# Reading the mixed face of an S1 domain: loop, lysine edge and arginine strand

The most distinctive feature of this site is a phenylalanine held out on a loop beside a proline: a greasy knob on a surface otherwise rich in charge. The target is an S1 motif domain-containing protein from Actinomycetes, and S1 domains are best known as RNA-binding folds. Around the knob lie a lysine, a strand edge with several arginines, and a short acidic stretch.

The binder is a 94-residue helical minibinder that lays its first two helices, and part of a third, across this face. Every structure and every binding effect described here is computed, not measured in a laboratory.

The target sequence is: MQQVGQIVRGRVTKLVPFGAFVRIEDRRDGFEGLVHNTELAAGQVDKPEDIVQVGDDLRVKIIDVDPKRRRITLSRKQAIAAG

The starting design, and so the first incumbent, is: MSPEELVKKYKDKDEDSLKKIMSKHIRKLAKKTPDKAKILEEILEDFDHLIHFMFRRKLKKEVSEEDADEITDRIFEEYKPIMEEEVERILSSQ

Backbone model:
């Protein structure tokens, strides 16, 4: 079960101007989520390519879950802060 | 505040910045493929994620989770024809 606050591992599948899409490696739920530029790193992120690239394995924190649409929102910044 | 007022409030607040960032995304996709249907499918899926990030979490602070979902969906639907028109415009300019 995916829960807000949970830190999970995921892999970057796509970069877009506003962030990175990350697929959760625990495929039981099969979720892919957005890490917006403001959630990629502490400080200002101008483009996601400065921080991550497609294929990277990341620790990310789940910050929102919409089970009806199978949508999650993720934060790399908050996963780093949690240690 | 009514659902209609919240839709208008949140859509109007960020419309210019959302159109700008999505136009950049469309132009990048258009460089990779001329297939309008594929571009539109990807743009709308990605935009839906962006809309949820920007608005659903904020709305959950003001209304129930169910209402936040409904209002977020309505915001997306109001943007959908705008995104379709922008895809058409960009592809026509190539």
């Amino acid at each position: 079960m995916q829960q807000v606050g949970q830190i999970v591992r995921g892999r970057v599948t796509k970069l877009v101007p506003f962030g990175a899409f990350v697929r959760i490696e625990d495929r039981r739920d099969g979720f892919e989520g957005l890490v917006h530029n403001t959630e990629l790193a502490a400080g200002q992120v101008d483009k996601p390519e400065d921080i991550v690239q497609v294929g990277d394995d990341l620790r990310v924190k789940i910050i929102d879950v919409d089970p009806k649409r199978r949508r999650i929102t993720l934060s790399r910044k908050q996963a780093i802060a949690a240690g | 505040m009514s659902p209609e007022e919240l839709v208008k409030k949140y859509k109007d607040k960020d419309e210019d910045s959302l159109k700008k960032i999505m136009s950049k995304h469309i132009r990048k996709l258009a460089k990779k493929t001329p297939d309008k249907a594929k571009i539109l499918e990807e743009i709308l899926e990605d935009f839906d994620h962006l809309i949820h990030f920007m608005f659903r979490r904020k709305l959950k602070k003001e209304v129930s989770e169910e209402d936040a979902d409904e209002i977020t969906d309505r915001i997306f639907e109001e943007y959908k024809p705008i995104m379709e028109e922008e895809v058409e415009r960009i592809l026509s300019s190539q």

## The lysine edge and the acidic strand

The first variant changes aspartate 46 to serine, in the middle of the binder's second helix. It is expected to hurt, so the starting design remains the incumbent. Asp46 forms a salt bridge with target Lys14 and rests on target Phe21. Ser46 still touches Phe21 but has no charge to offer the lysine, which probably accounts for the loss.

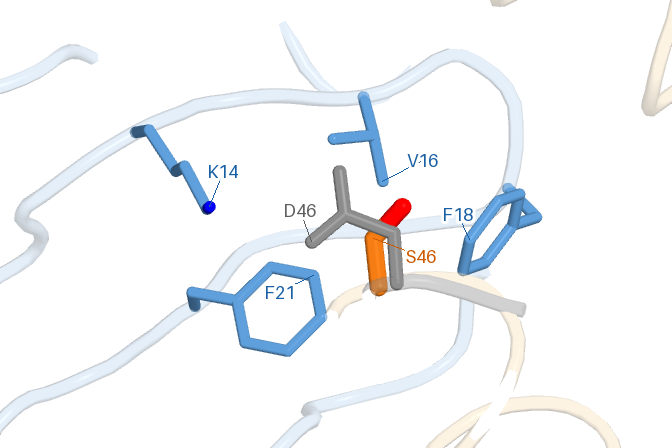
Aspartate 46 to serine, with the old side chain gray, the new one orange and target residues Lys14, Val16, Phe18 and Phe21 blue. In every panel, a dashed line is a polar contact in that particular model; the description keeps to bonds found in a majority of the models.

The next variant pairs aspartate 46 to tyrosine with arginine 56 to asparagine, two substitutions on the same helix. Together they are expected to hurt badly, and neither is kept. In the incumbent, Arg56 forms salt bridges with target Asp64 and Asp66 and its side chain hydrogen-bonds to the backbone of Val65. The model finds no reliable placement for the altered binder, so there are no new contacts to interpret. Tyrosine does lack the charge that answers Lys14, but this pair alone cannot divide the blame.

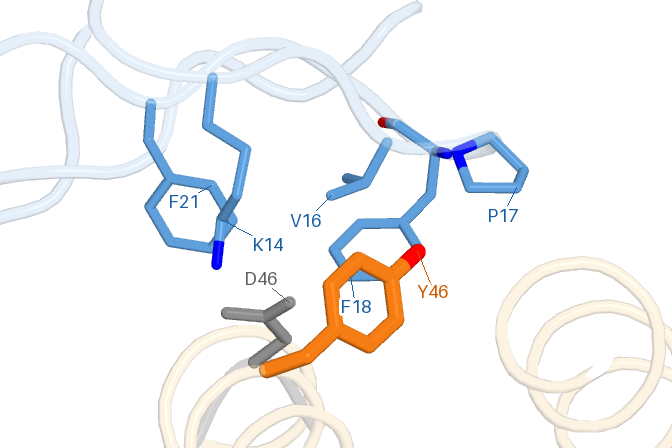
Aspartate 46 to tyrosine, laid onto the earlier design's pose, with target residues Lys14, Val16, Pro17, Phe18 and Phe21.

## The proline and phenylalanine loop

Isoleucine 21 to phenylalanine, on the binder's first helix, is expected to hurt badly, and the incumbent stands. Ile21 sits against target Pro17 and Phe18, and Phe21 of the binder touches the same two residues. The contact is kept in name, yet neighbors shift: the binder's Met22 loses Phe18, His52 loses Arg71 and Phe53 loses Glu39. The larger ring may simply be too bulky for this spot.

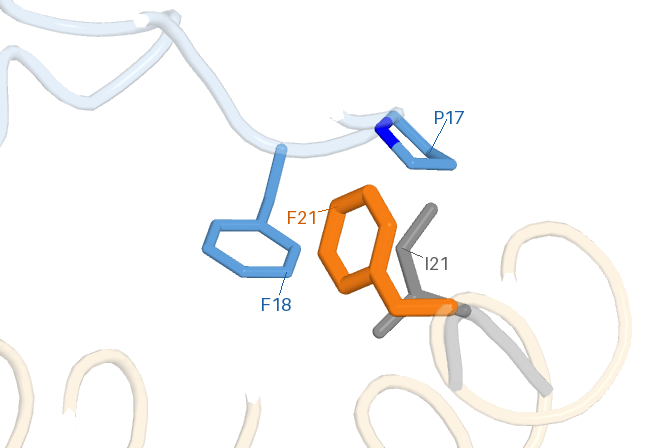
Isoleucine 21 to phenylalanine, with target residues Pro17 and Phe18.

The next variant combines lysine 24 to alanine on the first helix with histidine 49 to phenylalanine on the second. The pair is expected to hurt, and the incumbent is unchanged. Ala24 still meets target Pro17, as Lys24 does. His49 lies against target Phe21, Leu34 and Arg71; Phe49 keeps all three and adds Glu32 and Gly33. Meanwhile Ile21 loses Pro17, Met22 loses Phe18, and the binder's Glu45 comes near the like-charged Glu32. More contact at position 49 does not make up for the rest, and the two substitutions cannot be separated.

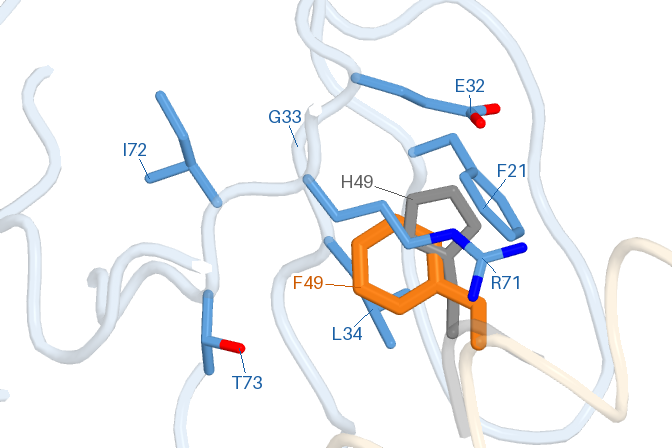
Histidine 49 to phenylalanine, with target residues Phe21, Glu32, Gly33, Leu34, Arg71, Ile72 and Thr73.

## From the acidic strand to the histidine patch

Here glutamate 45 becomes aspartate and arginine 57 becomes leucine, both on the second helix. The pair is expected to make little difference, so neither is carried forward. Asp45 keeps the salt bridge that Glu45 makes with target Arg71, as its matching charge would suggest. Arg57 touches target Ile63 and Asp64, while Leu57 reaches only Asp64. Small opposing effects could still be hidden in the pair.

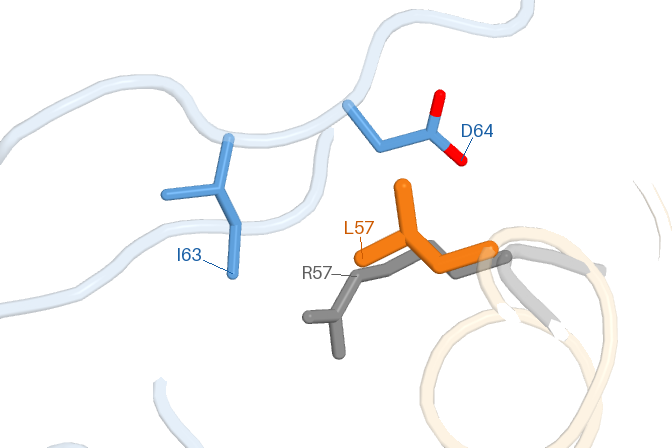
Arginine 57 to leucine, with target residues Ile63 and Asp64.

Arginine 56 to asparagine now appears by itself, and it too is expected to leave binding about where it was. The incumbent stays. Asn56 has no lasting contact with the target, so the salt bridges to Asp64 and Asp66 are gone, though the binder's His52 gains a hydrogen bond to Asp64. The arginine's charge pairing seems to be worth little here. This also makes tyrosine 46 the likelier source of trouble in the earlier pair.

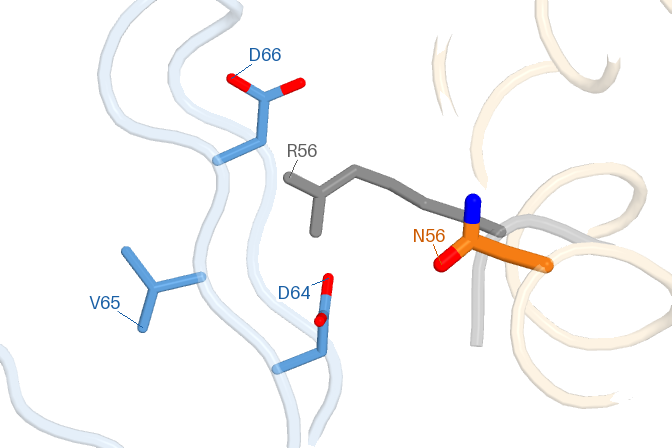
Arginine 56 to asparagine, with target residues Asp64, Val65 and Asp66.

Phenylalanine 53 to glutamate, on the second helix, is combined with glutamate 65 to methionine on the third. This variant is expected to hurt, and it is set aside. Phe53 covers target His36, Glu39 and Thr73; Glu53 holds on to Thr73 alone. Position 65 has only a marginal contact with Val65 before the change and none after it. The lost aromatic surface at 53 is the more plausible cause, although the pair does not prove it.

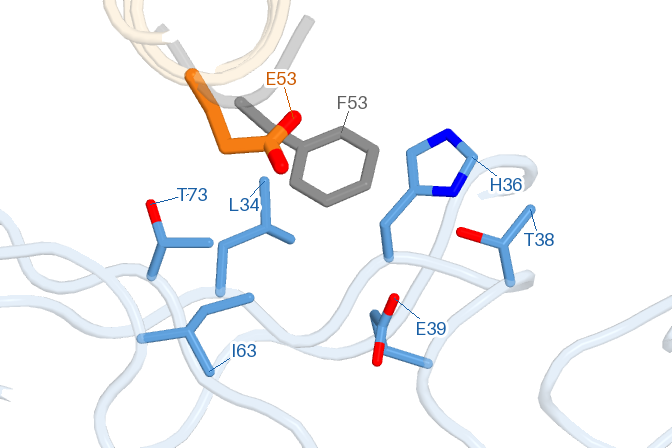
Phenylalanine 53 to glutamate, with target residues Leu34, His36, Thr38, Glu39, Ile63 and Thr73.

## Lysine and loop together

Lysine 24 to valine and aspartate 46 to valine form the next variant, which is expected to hurt badly. The incumbent holds. Val24 still touches target Pro17. Val46 gains Val16 and Phe18 and keeps Phe21, but the salt bridge to Lys14 disappears. Greasy contact apparently does not replace a negative charge beside that lysine, though the change at 24 may share responsibility.

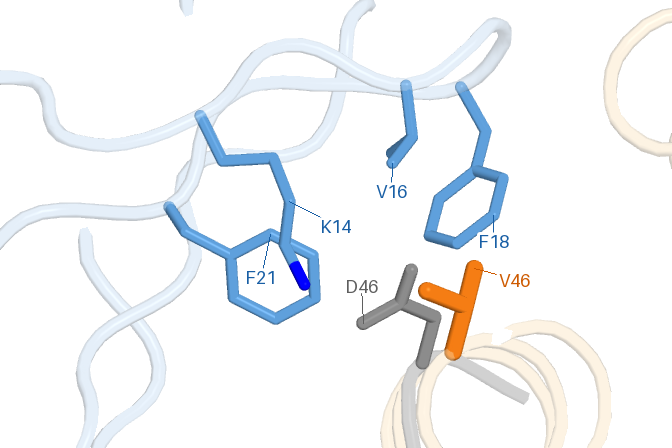
Aspartate 46 to valine, with target residues Lys14, Val16, Phe18 and Phe21.

Leucine 50 to glutamate, on the second helix, is expected to hurt badly, and the incumbent does not change. Leu50 rests on target Phe18. Glu50 stays against that ring and even adds a hydrogen bond to target His36. The likely problem is a charged group placed where a nonpolar one had met an aromatic ring.

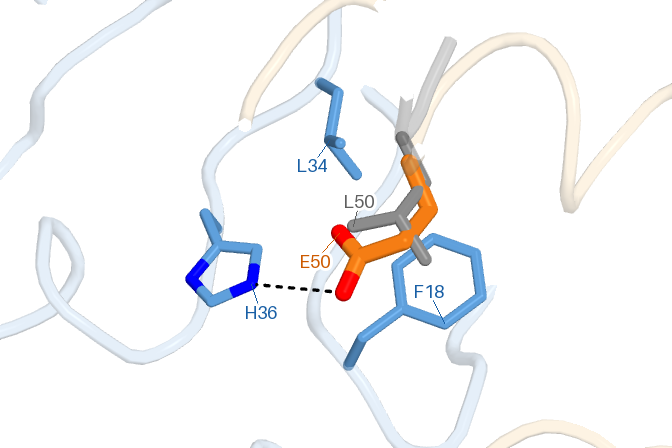
Leucine 50 to glutamate, with target residues Phe18, Leu34 and His36.

## The arginine strand

Two histidines change next on the second helix: histidine 49 to glutamine and histidine 52 to phenylalanine. Together they are expected to help, and both are carried into the new incumbent. Gln49 keeps target Phe21, Leu34 and Arg71, and its side chain adds hydrogen bonds to the backbone of Arg70 and Ile72. His52 had touched Arg69 and Arg71; Phe52 spreads over Asp64, Val65, Asp66, Arg71 and Ile72. The larger nonpolar ring probably benefits from Val65 and Ile72, but how the gain divides between the two positions is unknown.

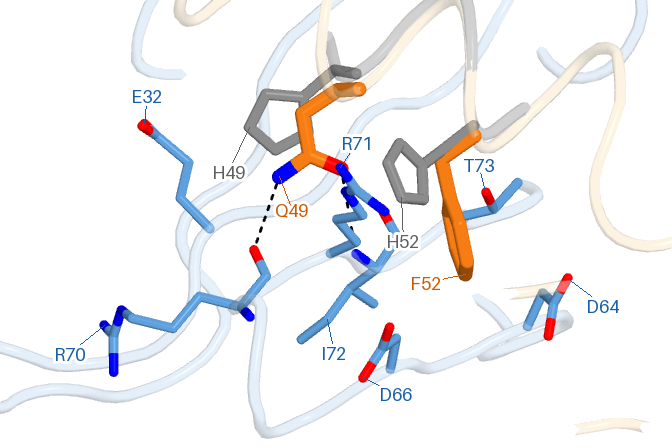
Histidine 49 to glutamine and histidine 52 to phenylalanine, with target residues Glu32, Asp64, Asp66, Arg70, Arg71, Ile72 and Thr73.

## The histidine and threonine patch

On this new background, aspartate 46 to valine is joined by phenylalanine 53 to histidine. The variant is expected to hurt badly, leaving the incumbent in place. Asp46 still pairs with target Lys14, and Phe53 still covers His36, Glu39 and Thr73. No trustworthy pose emerges for the altered binder, so the contacts cannot say which substitution matters more. Losing the charge at 46 and shrinking the ring at 53 are both plausible costs.

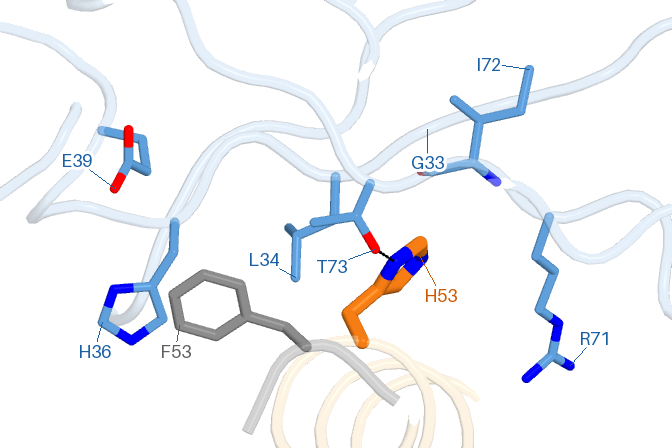
Phenylalanine 53 to histidine, with target residues Gly33, Leu34, His36, Glu39, Arg71, Ile72 and Thr73.

Glutamine 49 to tryptophan and phenylalanine 53 to arginine come as a pair, also expected to hurt badly. Neither is adopted. Trp49 touches target Phe21, Glu32, Gly33 and Arg71 but gives up Leu34 and the hydrogen bonds to the strand backbone. Arg53 looks well occupied, with a salt bridge to Glu39, a hydrogen bond to Thr38 and contacts with Leu34, His36 and Thr73. Even so, the binder's Phe52 loses Asp64 and Val65. The new polar contacts evidently do not offset what the pair gives up.

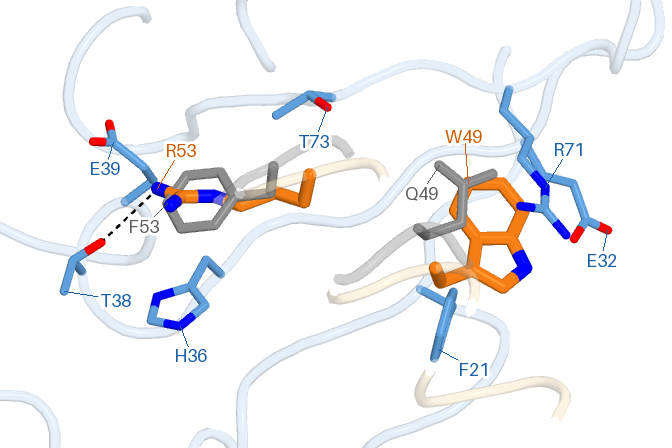
Glutamine 49 to tryptophan and phenylalanine 53 to arginine, with target residues Phe21, Glu32, His36, Thr38, Glu39, Arg71 and Thr73.

## Charges facing Lys14 and Arg71

Aspartate 46 to serine returns, now on the improved background, where it is expected to change little. The incumbent keeps its aspartate. As before, the salt bridge to target Lys14 is lost and the contact with Phe21 remains. The contacts do not explain why the cost is smaller this time.

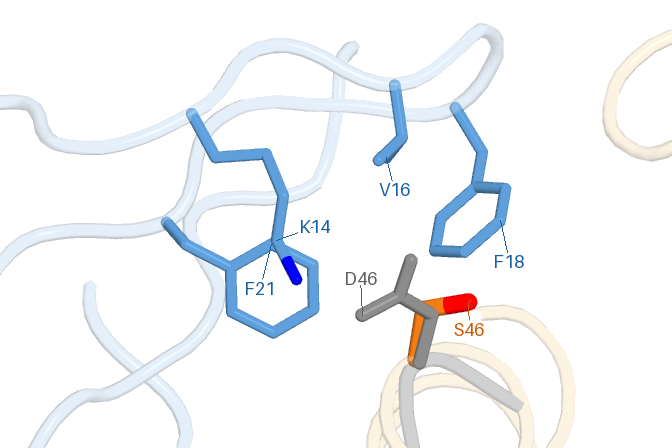
Aspartate 46 to serine on the later background, with target residues Lys14, Val16, Phe18 and Phe21.

Aspartate 48 to glutamine, nearby on the second helix, is expected to hurt badly, so the aspartate stays. Asp48 both touches target Arg71 and forms a salt bridge with it; Gln48 keeps only the touch. The binder's Gln49 also loses its hydrogen bonds to the backbone of Arg70 and Ile72. Removing a negative charge that faces an arginine is the simplest explanation.

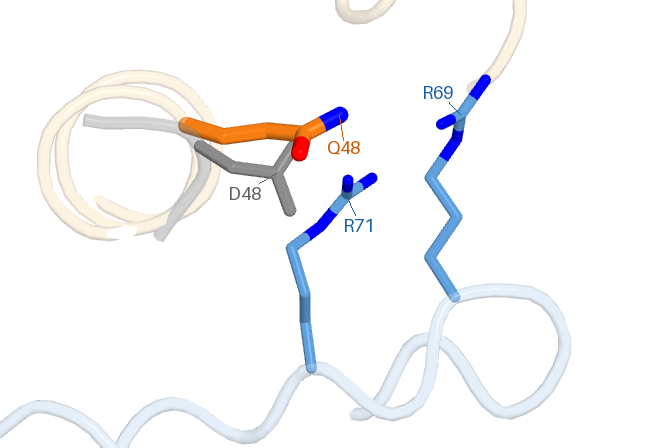
Aspartate 48 to glutamine, with target residues Arg69 and Arg71.

Phenylalanine 53 to glutamate is now tested alone. It is expected to hurt badly, and the incumbent is retained. Glu53 touches target Leu34, His36 and Thr73 but no longer Glu39, and Gln49 loses its hydrogen bond to the backbone of Arg70. An acidic side chain is a poor substitute for a nonpolar ring here, particularly with target Glu39 close by.

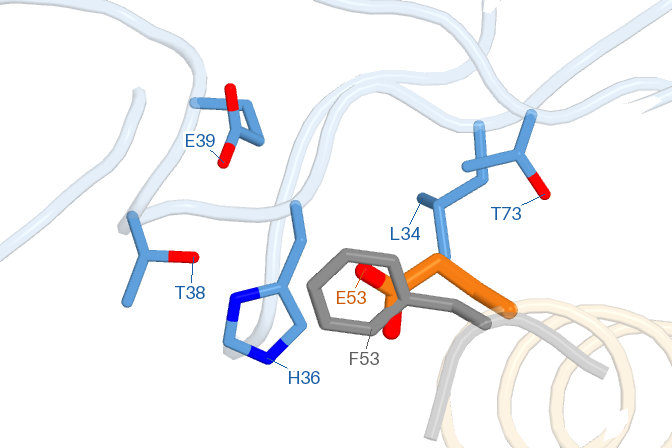
Phenylalanine 53 to glutamate on the later background, with target residues Leu34, His36, Thr38, Glu39 and Thr73.

Aspartate 46 to lysine reverses the charge at that position. It is expected to hurt badly, and the incumbent remains. Lys46 now lies against target Lys14 and Phe21 and forms a salt bridge with Glu32. That new pairing does not rescue it, probably because two positive side chains now sit together where opposite charges had met.

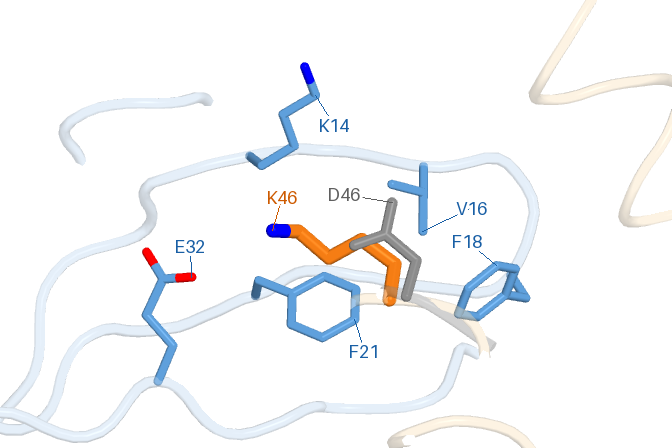
Aspartate 46 to lysine, with target residues Lys14, Val16, Phe18, Phe21 and Glu32.

## The acidic end of the site

Arginine 56 to histidine is expected to help, and it joins glutamine 49 and phenylalanine 52 in the incumbent. On this background Arg56 makes a salt bridge with target Asp64; His56 instead hydrogen-bonds to Asp64 and rests against it. The shorter, aromatic side chain may suit the spot better, but the contacts only partly account for the gain.

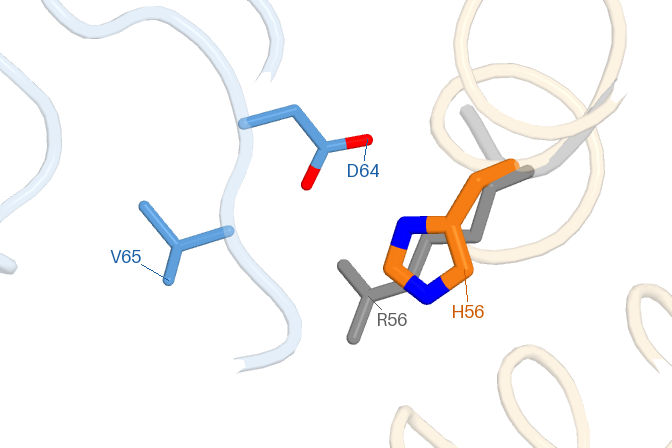
Arginine 56 to histidine, with target residues Asp64 and Val65.

Isoleucine 43 to leucine, on the second helix, is paired with aspartate 69 to serine on the third. The pair is expected to make little difference, and the incumbent stands. Position 43 has no lasting target contact before or after. Asp69 forms a salt bridge with target Arg69 but sits near the like-charged Asp66; Ser69 gives up the first and hydrogen-bonds to Asp66. Losing an attraction and a repulsion together may roughly balance.

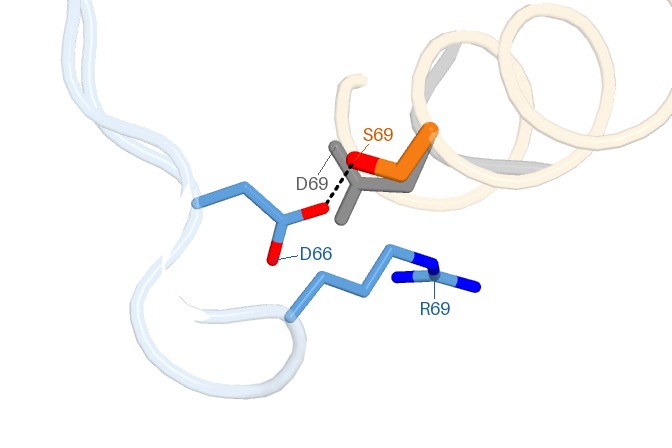
Aspartate 69 to serine, with target residues Asp66 and Arg69.

The best design overall is therefore the starting binder with three substitutions: histidine 49 to glutamine, histidine 52 to phenylalanine and arginine 56 to histidine. It is predicted to bind better than the start, with a confidently modelled interface.

The final sequence is: MSPEELVKKYKDKDEDSLKKIMSKHIRKLAKKTPDKAKILEEILEDFDQLIFFMFHRKLKKEVSEEDADEITDRIFEEYKPIMEEEVERILSSQ

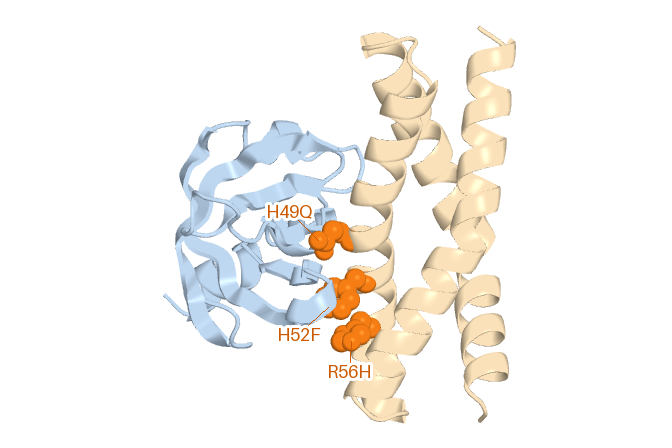
The whole final complex, with the target pale blue, the binder pale orange and the side chains that differ from the start shown as orange spheres.

## What this target wants from a binder

The predictions favor a binder whose second helix carries most of the interface, with the first helix closing over the loop. Against target Pro17 and Phe18, they favor aliphatic side chains at binder positions 21 and 50. A larger ring at 21 or a charge at 50 is expected to be costly.

Beside target Lys14, an acid at position 46 is the safest choice. Serine ranges from harmful to nearly neutral depending on the background, while lysine is expected to hurt badly. Valine and tyrosine also do poorly, though only in combination with other changes. Facing target Arg71, aspartate 48 should keep its negative charge. Position 45 appears to accept either acid, as far as a paired test can show.

Over target His36, Glu39 and Thr73, position 53 calls for phenylalanine. Glutamate is expected to hurt even alone, and histidine and arginine appear only in losing pairs. Along the arginine strand, glutamine 49 and phenylalanine 52 are favored as a pair, with their separate shares unknown. Phenylalanine and tryptophan at 49 both belong to losing pairs, so a large ring there is a doubtful choice.

Near target Asp64, position 56 is more forgiving: asparagine is roughly neutral and histidine is expected to help, so a salt bridge does not seem essential. The broader lesson is that a new contact is not automatically a gain. Several variants pick up contacts and are still expected to bind worse, often where they lose a matched charge or a well-placed nonpolar side chain.